# Tuning an antibody against an IS110-like transposase protein

The target is the transposase IS110-like N-terminal domain-containing protein from Bacillota.

Target sequence, possibly a single domain: MEILIERCCGLDVHKKSITACIITPKGKEIRSFETLTRRLVDLVDWIKSERCSHVAMESTGDYWKPIYNLLELEDVKPIVVNAQHIKAVPGEKRM

Starting antibody Fv, numbered sequentially along each chain: VH: EVQLVQSGAEVKKPGASVKVSCKASGYTSSMAYSYWVRQAPGQGLEWIGEIDPVFDKINFNEKFKSRATLTVDTSTSTAYLELSSLRSEDTAVYYCARVLLQYYWGQGTLVTVSS VL: DIQMTQSPSSLSASVGDRVTITCKASQNVDTSLAWFQQKPGKAPKGLIRSAKVLLSGVPSRFSGSGSGTDFTLTISSLQPEDFATYYCQQYFSDEHTFGQGTKVEIK

Backbone model:
């Protein structure tokens, strides 16, 4: 059974950058952020402004943890997955 | 509930160094990111630099880059600013800030540089 | 570096007035702009981040707007406790910069 998620975000976290993709009924938008704590605030603000119900992020490496912590503080539901699961997030085939 | 407490006032001679501390309490280790600002008497705010130990990044105002050192001891939740080769124009109140979704400020540390 | 120019340098207004302070960046800073309030002898207090996001505990009479190079802080109904100097700060570039400040005096 496939559950439709209308507003979601996928994160690809690297040492120096974060590539974020938000998919909503109006379309897809991709932004890049420096891997800096002050830039994570901008990322969280964008995710919340789009009212994303789910955030999927790569489960490998250590840099996802600060993002996870910020999202939990803001009552966003982060899901930590590996890169293959990011593409298989329910209702989200392209991430 | 987050509280930042800075070290006490300092009086220094030109050419000396000063090290100001800024200890955080009541908040998680995710608030390790900090930056420093100073304010000379009767003047506006001047940004000195930032340190992000989570992502191993330090950036400076070019004016201070050769004389300033920023460190964080995450085990004690304490940030430090060291400024060397002090001049009389370095006389100012020095503030630390911890930034995540909010801004938390220390009370300020007066550094006076006089001959 | 990116220069931030505030207008006006100072103003006087009555309790209940709408107060507008502007901040102009010499280069695009997207929405990476914060506003601070500072009273004499006190540390700065954050009001707004990301150009328009009101910080916790800040009264709703404060609001921010703008993007790119032109930004505005608005106090919709000035209160006696709003006597202060206000600063904008860009954090878009690696070298952050403050505006020169705007002193708000209440008659």
């Amino acid at each position: 059974m496939e559950i439709l998620i209308e507003r979601c975000c996928g994160l690809d976290v690297h040492k120096k950058s974060i590539t974020a993709c938000i998919i909503t009924p109006k379309g897809k938008e991709i932004r890049s952020f420096e891997t800096l704590t002050r830039r994570l605030v901008d990322l969280v603000d964008w995710i919340k402004s789009e009212r994303c119900s789910h955030v999927a992020m790569e489960s490998t490496g250590d840099y996802w943890k600060p993002i996870y912590n910020l999202l939990e503080l803001e009552d966003v539901k982060p899901i930590v997955v590996n890169a293959q699961h990011i593409k298989a997030v329910p209702g989200e085939k392209r991430m | 509930e987050v509280q930042l407490v800075q070290s006490g006032a300092e009086v220094k001679k030109p050419g000396a160094s000063v090290k100001v501390s800024c200890k955080a309490s009541g908040y998680t280790s995710s608030m390790a990111y900090s930056y420093w600002v100073r304010q000379a008497p009767g003047q506006g705010l001047e940004w000195i630099g930032e340190i992000d130990p989570v992502f191993d990044k330090i950036n400076f105002n070019e004016k201070f880059k050769s004389r300033a050192t920023l460190t964080v001891d995450t085990s004690t939740s304490t940030a430090y600013l060291e400024l060397s080769s002090l001049r009389s124009e370095d006389t100012a109140v020095y503030y630390c800030a911890r930034v995540l979704l909010q801004y938390y400020w220390g009370q300020g540390t007066l550094v006076t540089v006089s001959s | 570096d990116i220069q931030m120019t505030q207008s006006p340098s100072s103003l006087s207004a009555s309790v209940g007035d709408r107060v507008t302070i502007t901040c102009k960046a010499s280069q695009n800073v997207d929405t990476s702009l914060a506003w601070f309030q500072q009273k004499p002898g006190k540390a700065p207090k954050g009001l707004i981040r990301s150009a328009k996001v009101l910080l916790s505990g800040v009264p709703s009479r404060f609001s921010g707007s703008g993007s790119g190079t032109d930004f505005t802080l608005t106090i919709s109904s000035l209160q006696p406790e709003d006597f202060a100097t206000y600063y904008c700060q860009q954090y878009f570039s690696d070298e952050h910069t403050f505006g020169q400040g705007t002193k708000v005096e209440i008659k």

All structures and binding effects here are computed predictions, untested by experiment.

## Heavy-chain Phe55Leu, light-chain Ser50Asp

What happens with one ring fewer and one more negative charge?

Result: The candidate ranks far worse, so the starting design remains the parent sequence. Heavy-chain Phe55 rests against target Thr35, Leu36, Thr37, Leu40 and Pro66, while light-chain Ser50 hydrogen-bonds to target Asp45. The candidate cannot be placed reliably, but leucine may underfill that patch, and aspartate may repel Asp45.

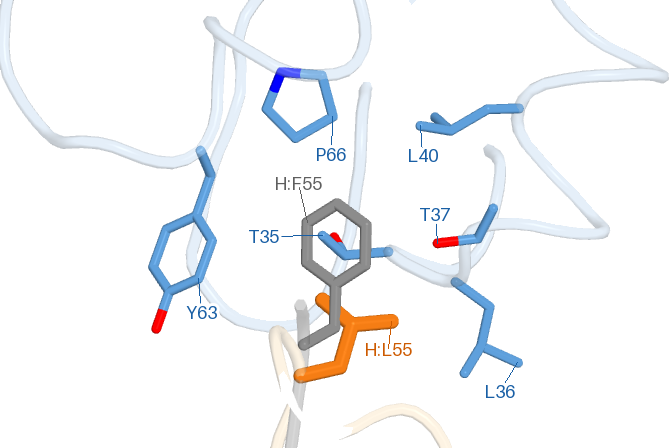
Heavy-chain Phe55Leu overlaid on the parent pose, old side chain gray, new orange, and target residues including Leu36 and Pro66 blue. Dashes in these pictures mark polar contacts in a single prediction; the description keeps to bonds found in a majority of the models.

## Heavy-chain Leu101Ile, light-chain Ser93Gly

Does moving a branch and removing a side chain matter?

Result: The pair is predicted to be neutral and is dropped. Heavy-chain Ile101 keeps target Val41 and Glu74 but loses Leu70. Light-chain Gly93 gains a backbone hydrogen bond to target Arg39, perhaps compensating.

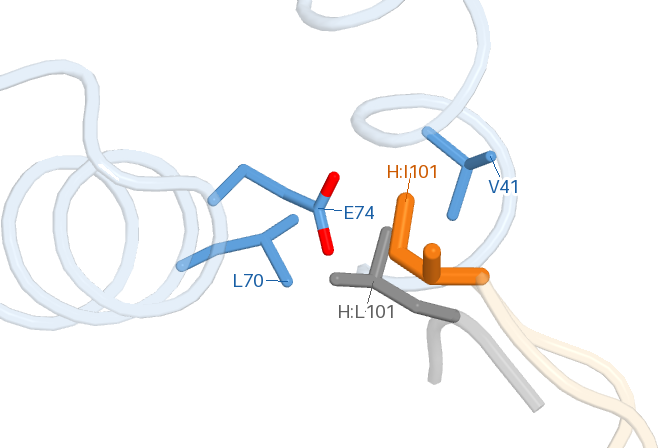
Heavy-chain Leu101Ile with target Val41, Leu70 and Glu74.

## Heavy-chain Phe55Thr, Lys57Phe and Leu101Arg

What if a ring and a positive charge change places in the loops?

Result: This candidate comes out behind in the prediction. Of the parent ring's partners, heavy-chain Thr55 retains only target Thr35. Phe57 meets target Leu36 as lysine does. Arg101 forms a salt bridge with target Glu74 but gives up Val41 and Leu70. Lost hydrophobic contact probably outweighs the new charge pairing.

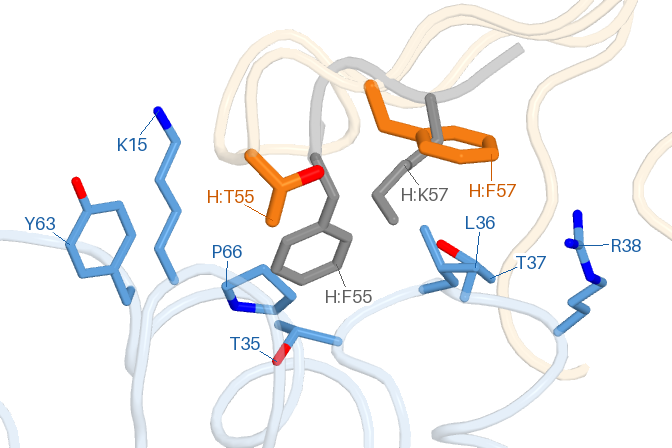
Heavy-chain Phe55Thr and Lys57Phe with target Thr35, Leu36 and Pro66.

## Heavy-chain Gln102Asn, light-chain Phe92Asn

How does asparagine fare at both positions?

Result: The ranking hardly moves, and the parent sequence stays. Heavy-chain residue 102 has no stable target contact either way. Light-chain residue 92 hydrogen-bonds to target Arg39 through its backbone, which asparagine also supplies.

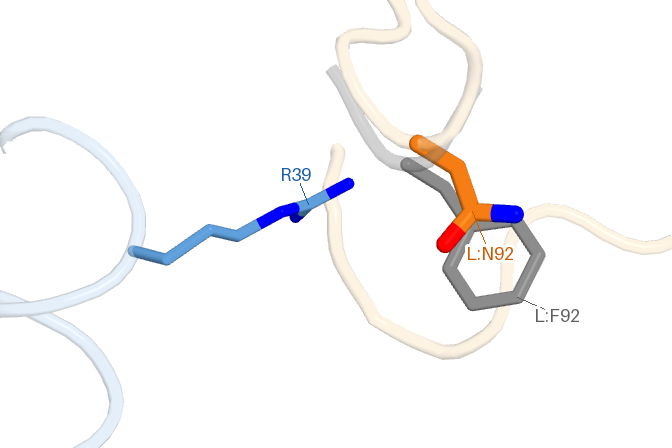
Light-chain Phe92Asn with target Arg39.

## Heavy-chain Leu101Phe, light-chain Phe92Tyr

What do an added ring and hydroxyl bring?

Result: The modelled interaction gets stronger, and both substitutions enter the parent sequence. Heavy-chain Phe101 keeps target Val41 and Glu74 and reaches Val44, while neighbouring Leu100 gains target Thr37 and Arg38. Light-chain Tyr92 preserves the backbone bond to target Arg39. The ring may cover the hydrophobic helix surface better, though neither substitution is tested alone.

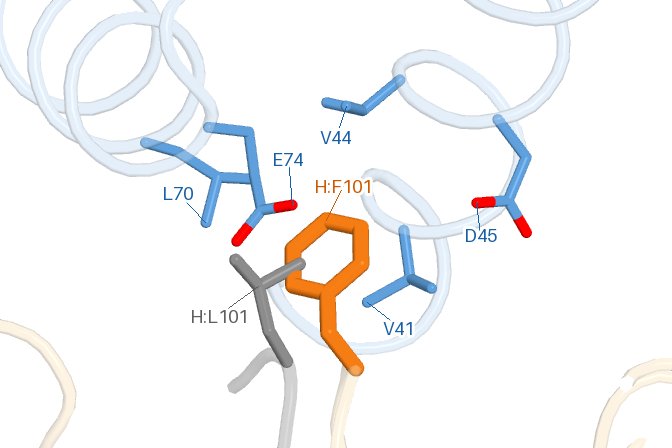
Heavy-chain Leu101Phe with target Val41, Val44 and Glu74.

## Heavy-chain Tyr33Leu, light-chain Tyr91Glu

What follows from replacing these tyrosines?

Result: Predicted binding is about the same, so neither substitution is kept. Heavy-chain Leu33 still touches target Thr37 but loses Arg38. Light-chain Glu91 trades a backbone hydrogen bond to that arginine for a salt bridge, possibly balancing the loss.

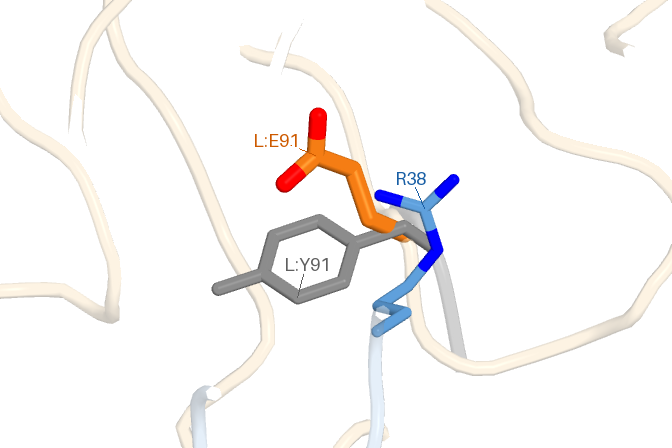
Light-chain Tyr91Glu with target Arg38.

## Heavy-chain Asp52Val and Leu100Arg

What if one position loses a charge and another gains one?

Result: The candidate is predicted to bind far worse, and no dependable complex emerges. In the parent, heavy-chain Asp52 hydrogen-bonds to the backbone and side chain of target Thr37, which valine's side chain cannot do. Leu100 lies against target Thr37, Arg38 and Val41, where arginine may meet crowding and like charge. Either could be responsible.

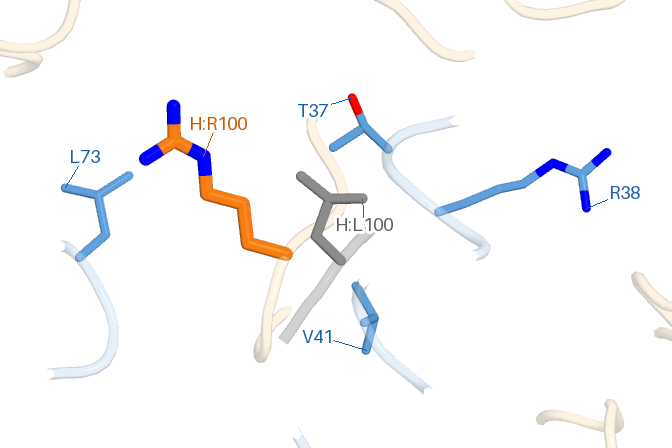
Heavy-chain Leu100Arg overlaid on the parent pose, with target Thr37, Arg38 and Val41.

## Heavy-chain Leu100Met, light-chain Ser93Arg

How do longer, flexible side chains fit here?

Result: Together they are predicted to be deleterious. Heavy-chain Met100 only grazes target Val41 and Leu70, suggesting that branched leucine fits more snugly. Light-chain Arg93 merely brushes target Glu34. Elsewhere, heavy-chain Glu50 loses its salt bridge to target Arg38.

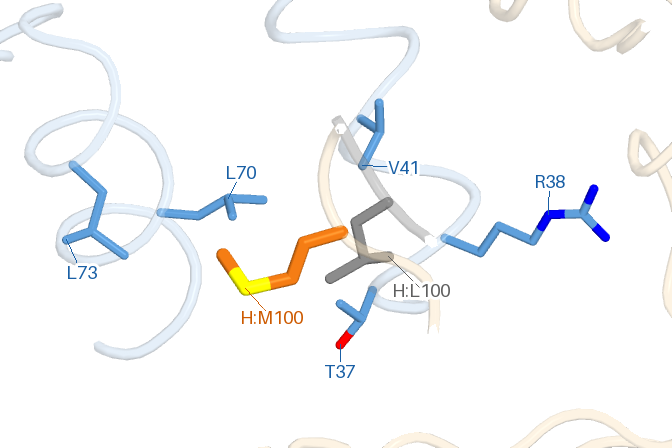
Heavy-chain Leu100Met with target Thr37, Arg38, Val41 and Leu70.

## Heavy-chain Phe55Tyr, light-chain His96Met

What comes of adding a hydroxyl and replacing a histidine?

Result: This candidate ranks better and becomes the parent sequence. Heavy-chain Tyr55 keeps target Thr35, Leu36, Leu40 and Pro66 but not Thr37. Light-chain Met96 leans on target Arg38 without histidine's hydrogen bond. These local changes do not explain the gain, but new contacts elsewhere might: heavy-chain Phe101 reaches target Leu73, and light-chain Ser32 and Arg49 pair with target Asp42 and Glu74, respectively.

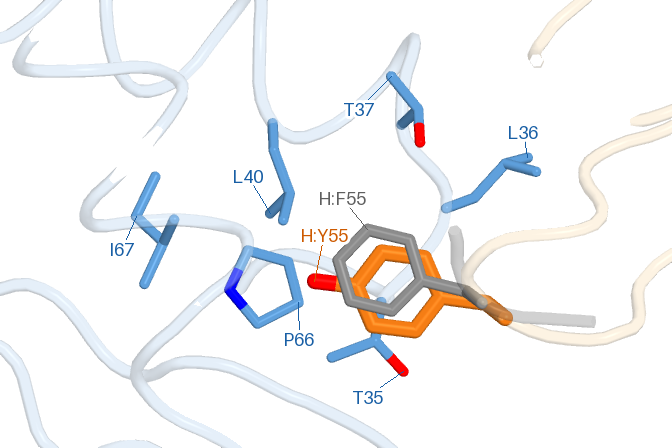
Heavy-chain Phe55Tyr with target Thr35, Leu36, Leu40 and Pro66.

## Heavy-chain Ser30Arg, light-chain Tyr92Thr

Does side-chain size matter at these positions?

Result: The prediction is essentially level, leaving the parent in place. Heavy-chain Arg30 skims target Leu73, where serine has no lasting contact. Light-chain Thr92 maintains the backbone bond to target Arg39, which again needs no ring.

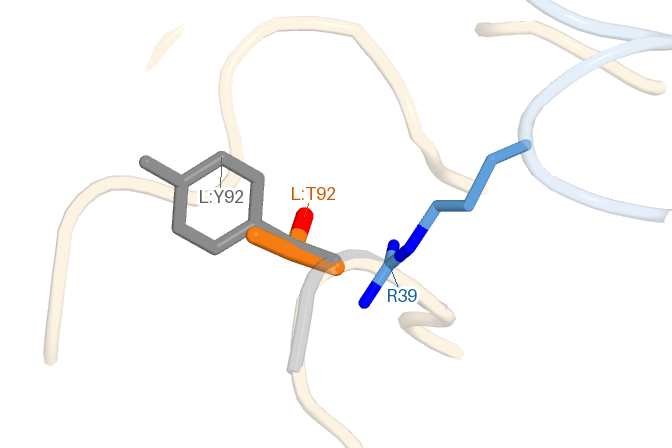
Light-chain Tyr92Thr with target Arg39.

## Heavy-chain Ser30Asn, light-chain Arg49Lys

What do substitutions that preserve charge do?

Result: The candidate ranks about the same and is set aside. Heavy-chain Asn30 stays clear of the target. Light-chain Lys49 keeps the salt bridge to target Asp45 but loses the one to Glu74, suggesting the latter is dispensable.

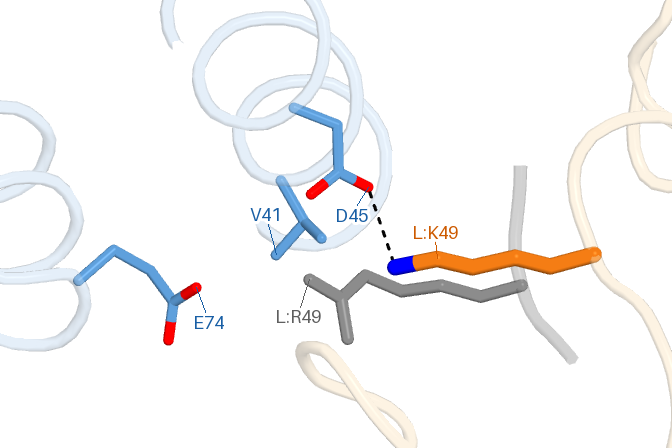
Light-chain Arg49Lys with target Val41, Asp45 and Glu74.

## Heavy-chain Tyr33Leu, light-chain Tyr92Ile

How do aliphatic side chains compare with these aromatics?

Result: The exchange is predicted to be neutral and is not retained. Heavy-chain Leu33 again loses target Arg38. Light-chain Ile92 settles against target Arg39 and shifts its backbone bond to Arg38, which may offset that loss.

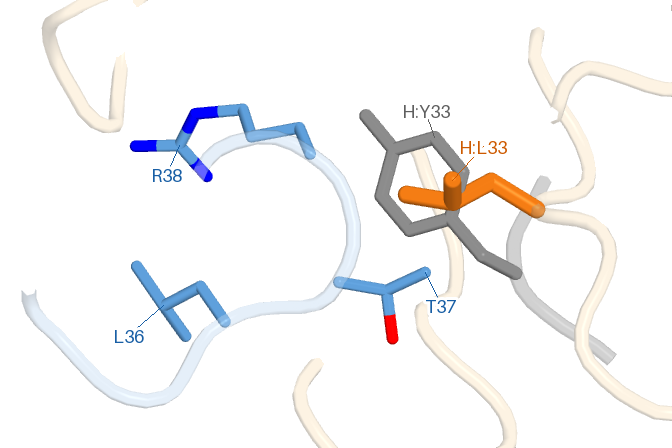
Heavy-chain Tyr33Leu with target Leu36, Thr37 and Arg38.

## Heavy-chain Glu50Leu and Val54Leu

What does leucine do at both sites?

Result: The modelled interaction holds steady, and so does the parent sequence. Heavy-chain Leu54 touches target Pro66 as valine does. Leu50 forfeits the salt bridge to target Arg38, perhaps tolerably because that arginine has other partners, including added contact from light-chain Tyr91.

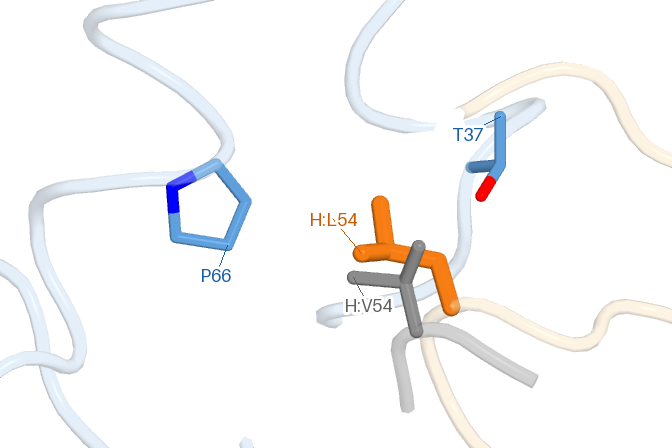
Heavy-chain Val54Leu with target Thr37 and Pro66.

## Heavy-chain Thr28Ile and Gln102Glu, light-chain Tyr92Phe

What happens when phenylalanine returns alongside two peripheral substitutions?

Result: The candidate comes out ahead in the prediction, and all three carry forward. Neither heavy-chain position contacts the target consistently, before or after. Light-chain Phe92 lies against target Arg39 and moves its backbone bond to Arg38. Arg39 also gains a salt bridge from light-chain Asp30 and a hydrogen bond from light-chain Ser32. This rearrangement may explain the gain, but no single substitution can be credited.

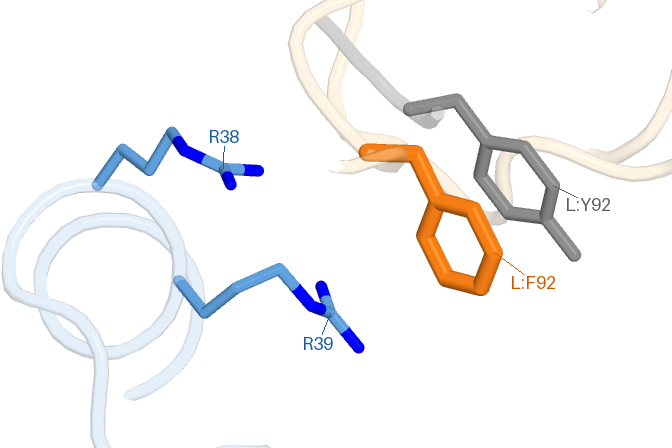
Light-chain Tyr92Phe with target Arg38 and Arg39.

## Heavy-chain Leu100Thr, light-chain Thr31Leu and Ser93Tyr

What if one side chain shrinks while two grow?

Result: The modelled interaction gets weaker, and the parent stands. Heavy-chain Leu100 sits against target Val41 and Leu70, whereas the smaller, polar threonine scarcely reaches Val41, a plausible cause. Light-chain Leu31 remains marginal, and Tyr93 keeps serine's backbone bond to target Arg38.

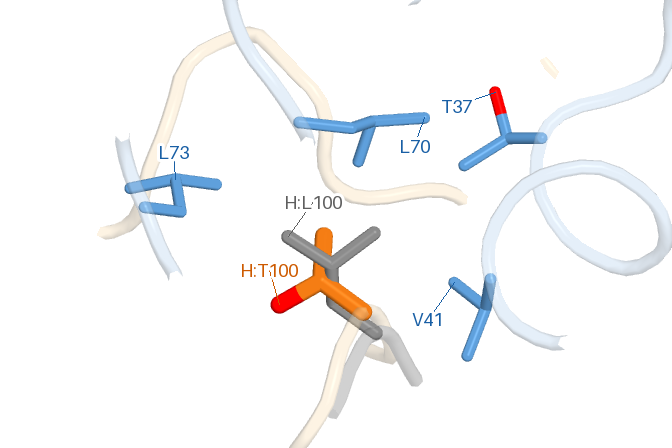
Heavy-chain Leu100Thr with target Val41 and Leu70.

## The final design and what the target wants

The best design carries heavy-chain Thr28Ile, Phe55Tyr, Leu101Phe and Gln102Glu, plus light-chain His96Met. Light-chain residue 92 is back to its original phenylalanine. This design is predicted to bind far better than the start, with a confidently modelled interface.

Final sequence: VH: EVQLVQSGAEVKKPGASVKVSCKASGYISSMAYSYWVRQAPGQGLEWIGEIDPVYDKINFNEKFKSRATLTVDTSTSTAYLELSSLRSEDTAVYYCARVLFEYYWGQGTLVTVSS VL: DIQMTQSPSSLSASVGDRVTITCKASQNVDTSLAWFQQKPGKAPKGLIRSAKVLLSGVPSRFSGSGSGTDFTLTISSLQPEDFATYYCQQYFSDEMTFGQGTKVEIK

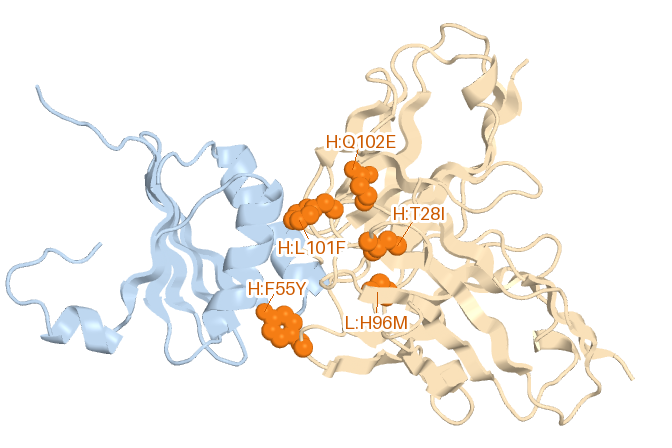
The final complex, target pale blue and binder pale orange, with substituted side chains as orange spheres.

The predictions favor hydrophobic coverage from the heavy chain: an aromatic at 55 against target Leu36, Leu40 and Pro66, and leucine at 100 with phenylalanine at 101 across target Val41, Val44, Leu70 and Leu73.

Around these, they favor keeping polar partners: heavy-chain Asp52 for target Thr37, and a positive light-chain residue 49 plus Ser50 for target Asp45. Target Arg38 and Arg39 meet the light-chain backbone at 91–93 and nearby acidic side chains. Light-chain 92 and heavy-chain 30, 33, 50 and 54 appear tolerant of the replacements tried.

The predictions argue against smaller, nonaromatic residues at heavy-chain 55, replacing heavy-chain Leu100 or Asp52, and placing negative charge opposite target Asp45. Because every candidate combines substitutions, each of these preferences is an inference.